The target is a YolD-like family protein from Bacillales. Its site combines an N-terminal helix, several strands, a connecting loop and a short helical turn.

Target sequence: MLDENQTEEFDLRIAYATEYNHAVKLTVWDEGFTHDITGCVHYVDPITHELRIEIQPGEYERVAFDGVVGVNVLN

The starting binder is an antibody Fv: VH: QVQLVQSGAEVKKPGASVKVSCKASGYTSTREITHWVRQAPGQGLEWMGWILGSGVFKNYAQKVQGRVTMTADTSTSTAYMDLRSLRSDDTAVYYCARLDPPDYTEVWGQGTTVTVSS VL: DIVMTQTPLSLSVTPGQPASISCKSSQSLLLGEDYSLLYWYLQKPGQPPQLLIYEVSNLESGVPDRFSGSGSGTDFTLKISRVEAEDVGIYYCMQDLEKQPTFGQGTKVEIK

This is the structural model for those sequences.
Amino acid sequence: MLDENQTEEFDLRIAYATEYNHAVKLTVWDEGFTHDITGCVHYVDPITHELRIEIQPGEYERVAFDGVVGVNVLN
Amino acid sequence: QVQLVQSGAEVKKPGASVKVSCKASGYTSTREITHWVRQAPGQGLEWMGWILGSGVFKNYAQKVQGRVTMTADTSTSTAYMDLRSLRSDDTAVYYCARLDPPDYTEVWGQGTTVTVSS
Amino acid sequence: DIVMTQTPLSLSVTPGQPASISCKSSQSLLLGEDYSLLYWYLQKPGQPPQLLIYEVSNLESGVPDRFSGSGSGTDFTLKISRVEAEDVGIYYCMQDLEKQPTFGQGTKVEIK
Repeated sequence: MLDENQTEEFDLRIAYATEYNHAVKLTVWDEGFTHDITGCVHYVDPITHELRIEIQPGEYERVAFDGVVGVNVLN
Repeated sequence: QVQLVQSGAEVKKPGASVKVSCKASGYTSTREITHWVRQAPGQGLEWMGWILGSGVFKNYAQKVQGRVTMTADTSTSTAYMDLRSLRSDDTAVYYCARLDPPDYTEVWGQGTTVTVSS
Repeated sequence: DIVMTQTPLSLSVTPGQPASISCKSSQSLLLGEDYSLLYWYLQKPGQPPQLLIYEVSNLESGVPDRFSGSGSGTDFTLKISRVEAEDVGIYYCMQDLEKQPTFGQGTKVEIK
């Protein structure tokens, strides 16, 4: 599990990518497995506690904050 | 069993600033999101913005962008909303809230009345 | 900004009778093809708002099943099958599609 320092660093990377419109590659943990989601952060949803990632135009993935275990900002 | 307790009512003159506090009882986290919503007398609800407990994510409503600053202090479990350059149409009850629909635990503060008058 | 328009703005209902509130958005609230990000709140007299329904039709925990929500795209409806005294207050729809949430202007529900 991530500690609060790792979580904060990932949040800072997401915030940076969102501000400068860079794509991100998120490593997402779900029920003992991980997979990657790549796209642009469309919305940081404060109601559902999710990231909404636009993976293709008009196509979105909803990623829970707590499911994010890795963040890479892409150029 | 989380409760949000807000600071007391304030009376201000146009051009002044107000800082409303919102203290969470018995729980603290950098992952908590605090929302600020206001309601002018006889009017509906207006979203002001939100902030993550760590302060990393925040967003302000366009109508108040440039006049509002939201902060959070996890060591005291307290969130703040500072609204500057007050105008008479800023007269409202200001609520803080933690909205968590997936876990169904939604908590609102009691509200803080801010009156702006000459 | 997404504008949310409610009708009626005021509703007076005999206890035990149904009530229906309309909410229209200035643009579709559909995310992709799957989700409409529309929420309903109730503000009872002297209380802060409380969530009733999330994502169009899902009842928040503790909300009686006499409440229901429906709609899609830009047109949404809240229904109360049998209005009770505890249901009085102001009902708001809210969108959470992008940028920031926005509320409708509210519908005041009163008992005759």

Binder residues are marked HC (heavy chain) or LC (light chain) and numbered sequentially along each chain; unmarked residues are the target's. All structures and binding changes here are computed, not measured.

When LC p.Asp96Trp and LC p.Glu98Leu are introduced in CDR-L3, the predicted complex is weaker than the starting one. LC Asp96 hydrogen-bonds to Tyr43 and forms a salt bridge with Arg52. Tryptophan gives up both and lies against Tyr43, Pro46 and Ile47, while LC Met94 and LC Pro101 lose Ile47. LC position 98 stays peripheral. Crowding is plausible, but neither swap can be blamed alone.

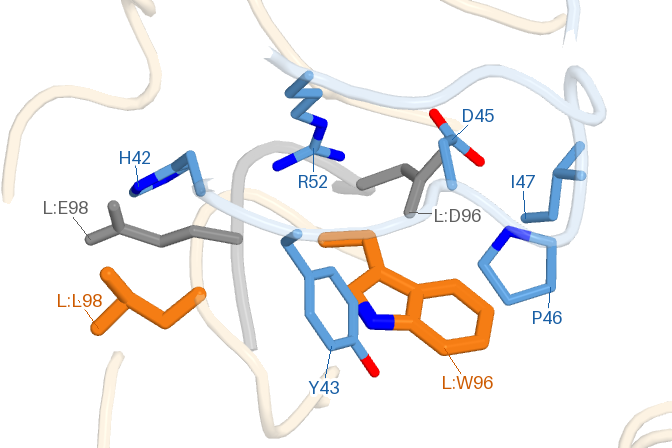
LC p.Asp96Trp and LC p.Glu98Leu, with old side chains gray, new ones orange and target residues, including Tyr43, Ile47 and Arg52, blue. In every panel, a dashed line is a polar contact in that particular model; only those that persist from model to model count as bonds in the text.

In the next variant, HC p.Trp50Tyr leaves the modelled binder about as sticky as before. Either ring rests on Val44 and Pro46, so a smaller aromatic seems sufficient at this CDR-H2 position. The swap is not kept.

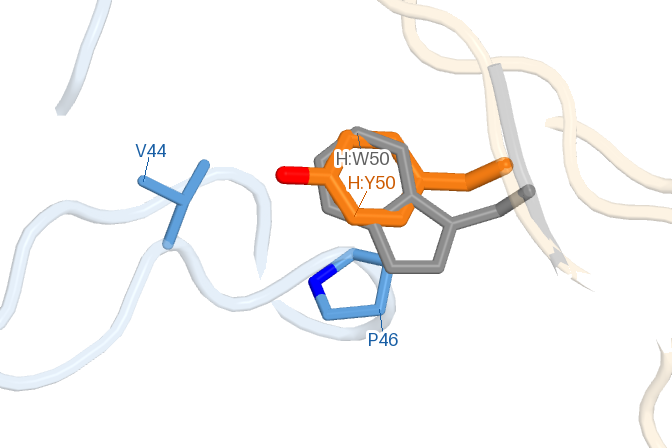
HC p.Trp50Tyr beside Val44 and Pro46.

Given HC p.Arg31Val, the variant is expected to fall short of the best design so far. The CDR-H1 arginine leans on Thr7 and Phe65 and pairs with Asp11. Valine retains only Phe65, probably because it lacks the reach and charge to engage the acidic helix.

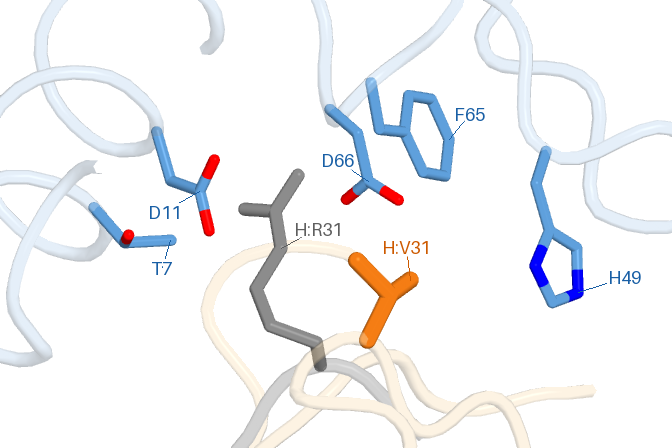
HC p.Arg31Val with Thr7, Asp11 and Phe65.

With LC p.Asp96Leu on the binder, predicted affinity decreases. Leucine keeps the backbone hydrogen bond to Arg52 but loses the salt bridge and the bond to Tyr43. LC Leu97 also loses its bond to Arg52, and LC Pro101 leaves Ile47. A bulky nonpolar group pressed against Asp45 may unsettle the binder's loop.

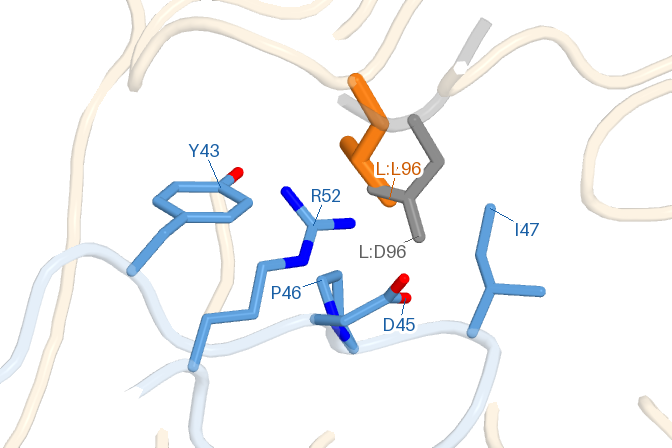
LC p.Asp96Leu among Tyr43, Asp45, Ile47 and Arg52.

When HC p.Phe57Lys and LC p.Tyr39Trp are introduced, the computed complex is far weaker. Beforehand, HC Phe57 in CDR-H2 covers Asp11, Ile14, Ala15 and Val44, and LC Tyr39 in CDR-L1 meets Ile47. The variant cannot be placed reliably on the target, so its contacts are unknown. A charge on a largely nonpolar patch, an oversized ring at Ile47, or both could be responsible.

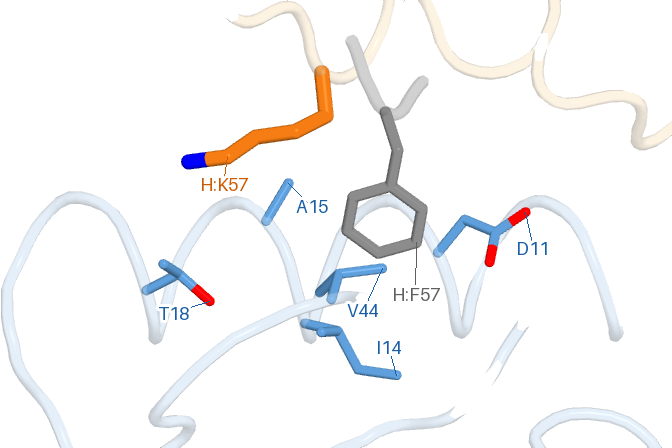
HC p.Phe57Lys with Asp11, Ile14, Ala15 and Val44.

In CDR-L1, LC p.Leu31Thr and LC p.Gly32Ala make the binder neither clearly more nor less sticky in the prediction. Threonine gives up leucine's contacts with Arg52, Tyr60 and Arg62, and alanine merely grazes Gly58. The salt bridge from LC Asp96 to Arg52 also disappears, suggesting that this edge is forgiving. Neither swap is retained.

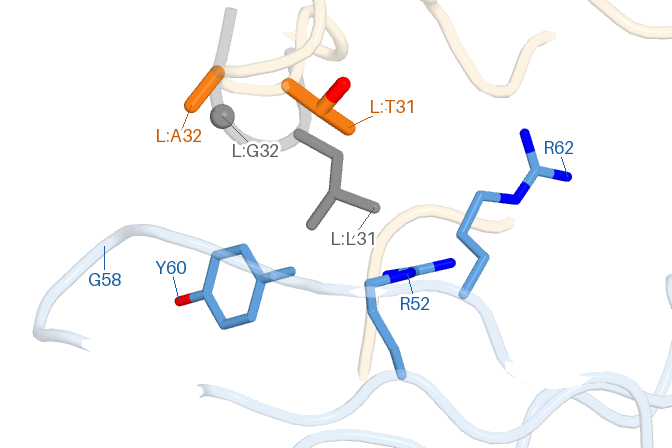
LC p.Leu31Thr and LC p.Gly32Ala near Arg52, Gly58, Tyr60 and Arg62.

Given LC p.Asp96Gly, binding is expected to roughly equal that of the best design so far, which stays unchanged. Glycine keeps only the backbone hydrogen bond to Arg52. The aspartate side chain thus looks dispensable, perhaps because repulsion from Asp45 offsets its favorable bonds. Leucine's penalty more likely comes from what it adds than from what it removes.

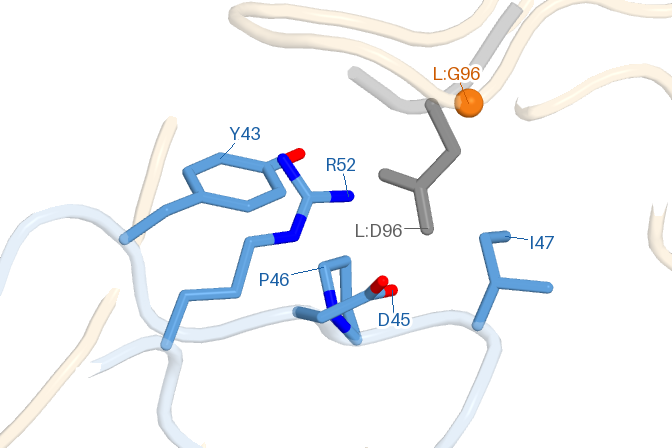
LC p.Asp96Gly with Tyr43, Asp45 and Arg52.

The variant carrying LC p.Tyr35Leu and LC p.Asp96Asn has lower predicted affinity. In CDR-L1, leucine touches Arg62 as tyrosine does. Asparagine drops the Arg52 salt bridge but hydrogen-bonds to both Tyr43 and Asp45. These contacts do not readily explain the decline or assign it to either swap.

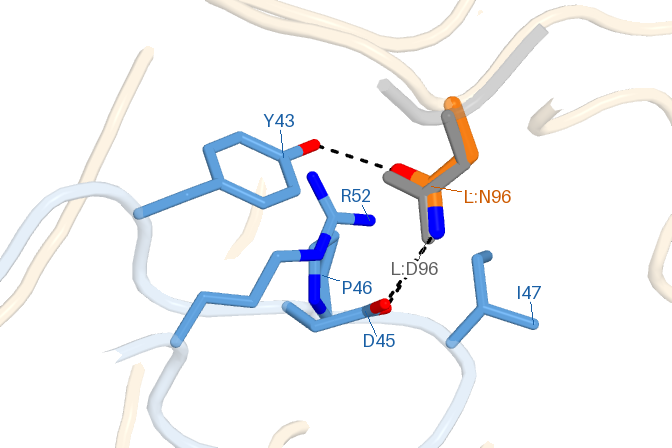
LC p.Asp96Asn beside Tyr43, Asp45 and Arg52.

When HC p.Arg31Ser and LC p.Gly32Leu are introduced, the modelled complex is about as tight as before. Serine loses Asp11 and Phe65 and only brushes Thr7. Leucine settles on Tyr60 and Arg62, where glycine offers little, though neighboring binder residues shed contacts. A light-chain gain may balance a heavy-chain loss, or serine may simply be tolerated. The pair is set aside.

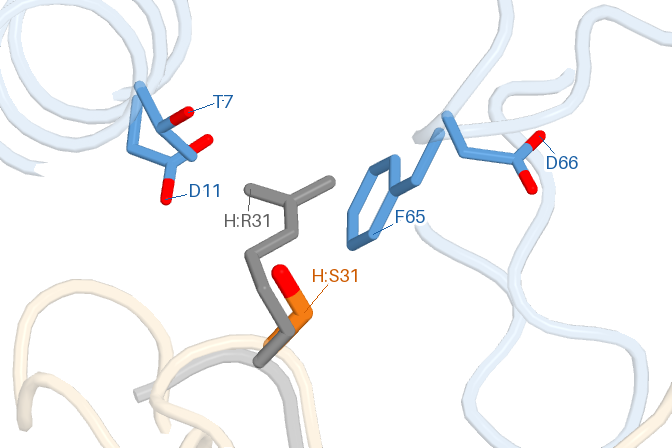
HC p.Arg31Ser with Thr7, Asp11 and Phe65.

In CDR-L2, LC p.Glu55Gln leaves predicted stickiness essentially unchanged. The salt bridge to Arg62 gives way to glancing contact with Thr48 and Arg62. Such ion pairs compete with water, which may explain why this one seems to add little. The glutamate stays.

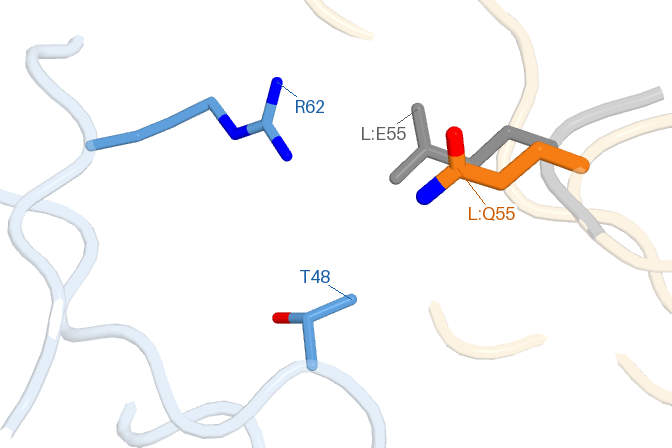
LC p.Glu55Gln near Thr48 and Arg62.

Given HC p.Trp50Arg, the variant is expected to bind less well than the best design so far, still the starting one. Arginine keeps Pro46 and hydrogen-bonds to Tyr43 and the Val44 backbone, but the packing against Val44 goes, and LC Asp96 and LC Pro101 lose Ile47. Since tyrosine is tolerated, this surface appears to prefer a ring to a charge that is costly to bury.

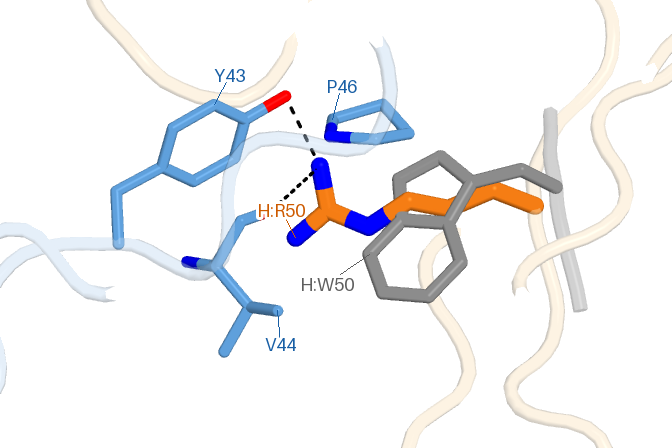
HC p.Trp50Arg with Tyr43, Val44 and Pro46.

With HC p.Ser54Asn on the binder, predicted affinity increases. The CDR-H2 serine has no lasting contact with the target, whereas asparagine hydrogen-bonds to Asp11. Its longer side chain probably brings a donor within reach of the carboxylate, outweighing the lost contact between HC Arg31 and Phe65. This becomes the best design so far.

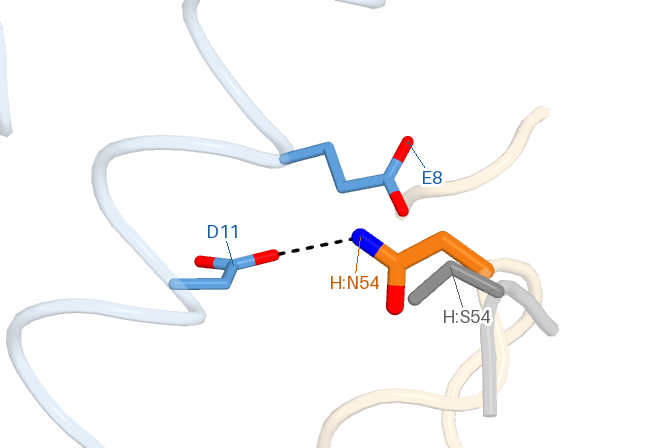
HC p.Ser54Asn beside Glu8 and Asp11.

When HC p.Thr30Ala and HC p.Pro102Arg are added to that design, the computed complex is weaker. Alanine loses threonine's faint touch on Glu4, and HC position 102, in CDR-H3, makes no consistent contact before or after. Elsewhere HC Arg31 gains bonds, but HC His35 releases Pro46 and HC Phe57 leaves Asp11, suggesting an indirect effect.

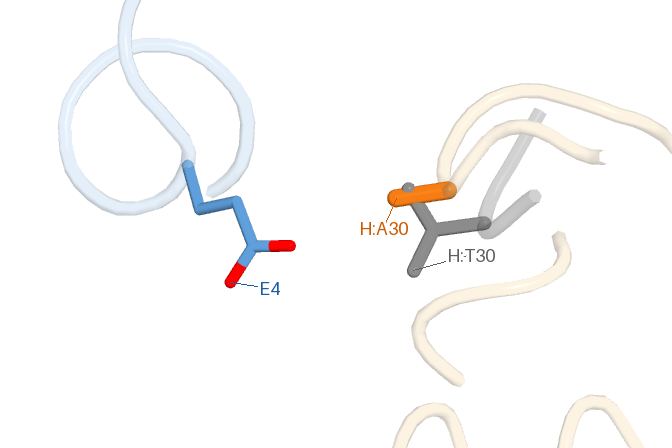
HC p.Thr30Ala near Glu4.

On its own, HC p.Pro102Arg renders the modelled binder less sticky than the best design so far. Arginine again finds no stable partner, and the same Pro46 and Asp11 contacts vanish, so this swap is sufficient to cause a decline. Proline's rigidity may hold CDR-H3 in a shape that supports the neighboring loops.

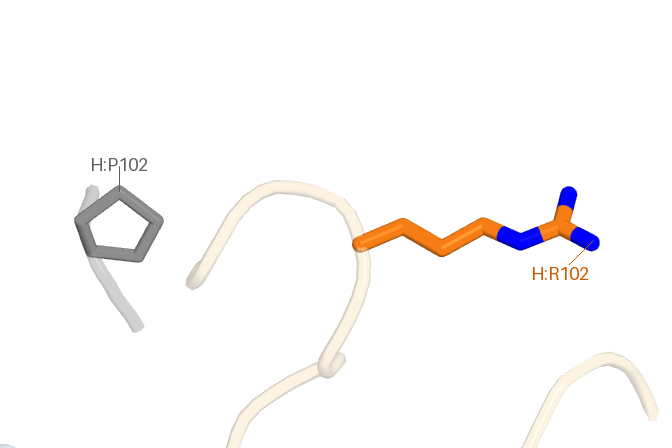
HC p.Pro102Arg, with the old binder overlaid on the new pose and no target residue near enough to draw.

Given LC p.Leu37Tyr and LC p.Pro101Ile, the variant is expected to surpass the best design so far. Tyrosine in CDR-L1 takes over leucine's contact with Arg52, while isoleucine in CDR-L3 keeps proline's contact with Ile47 but not Pro46. Elsewhere, HC His35 gains Ile47, HC Tyr104 gains His49 and LC Leu31 gains His42. An aromatic face against arginine or a snugger nonpolar fit at Ile47 could help, though their contributions cannot be separated. Both swaps are carried forward.

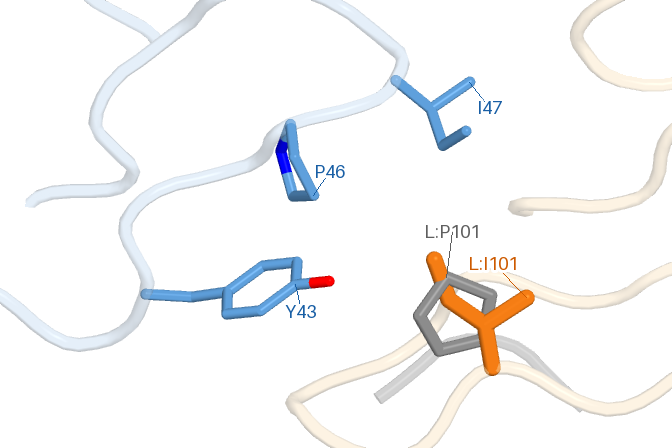
LC p.Pro101Ile with Tyr43, Pro46 and Ile47.

With HC p.Leu99Asn and LC p.Tyr35Thr on the binder, predicted affinity roughly matches that of the best design so far. In CDR-H3, leucine only skims the target, whereas asparagine hydrogen-bonds to His49 and the Ile47 backbone. Threonine largely withdraws from Arg62, which pairs with LC Asp34. The new bonds may only repay the lost packing and displaced water. Neither swap is kept.

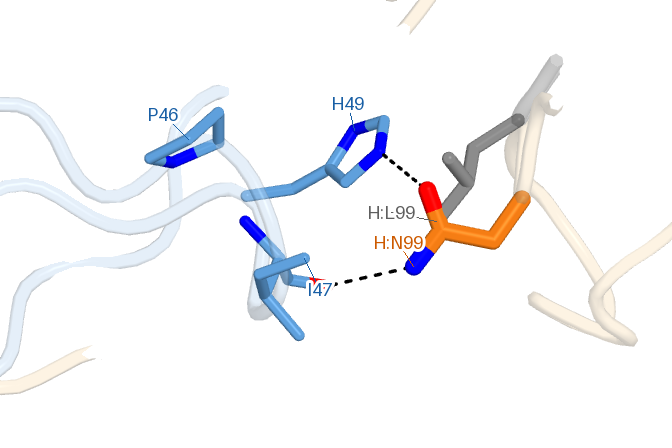
HC p.Leu99Asn near Pro46, Ile47 and His49.

The best design overall combines HC p.Ser54Asn, LC p.Leu37Tyr and LC p.Pro101Ile. It is predicted to bind far better than the starting design, with a confidently modelled interface.

Final sequence: VH: QVQLVQSGAEVKKPGASVKVSCKASGYTSTREITHWVRQAPGQGLEWMGWILGNGVFKNYAQKVQGRVTMTADTSTSTAYMDLRSLRSDDTAVYYCARLDPPDYTEVWGQGTTVTVSS VL: DIVMTQTPLSLSVTPGQPASISCKSSQSLLLGEDYSYLYWYLQKPGQPPQLLIYEVSNLESGVPDRFSGSGSGTDFTLKISRVEAEDVGIYYCMQDLEKQITFGQGTKVEIK

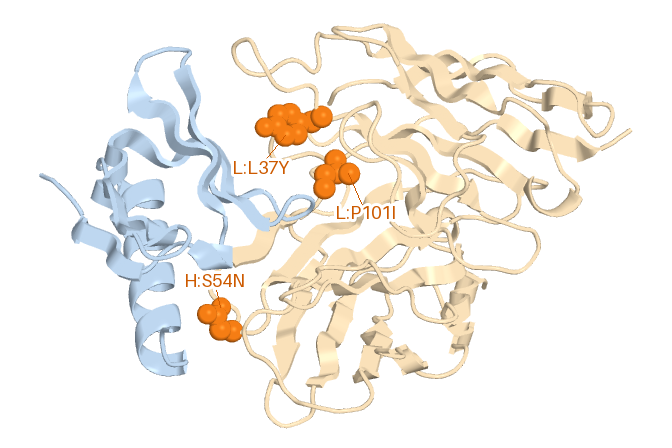
The final complex, with the target pale blue, the binder pale orange and the changed side chains as orange spheres.

The predictions favor a binder that surrounds Pro46 and Ile47 with mostly nonpolar side chains while offering polar partners to Asp11. Around that target loop, this means an aromatic at HC 50, HC His35 bonded to the Pro46 backbone, and packing from LC Tyr39, LC Met94 and LC Ile101, the last favored together with LC Tyr37 against Arg52. At the helix, it means an amide at HC 54, arginine rather than valine at HC 31, and probably an aromatic at HC 57. The salt bridges to Arg52 and Arg62 appear optional. The predictions argue against bulky nonpolar residues at LC 96, arginine at HC 50 or HC 102, and above all the combination of lysine at HC 57 with tryptophan at LC 39.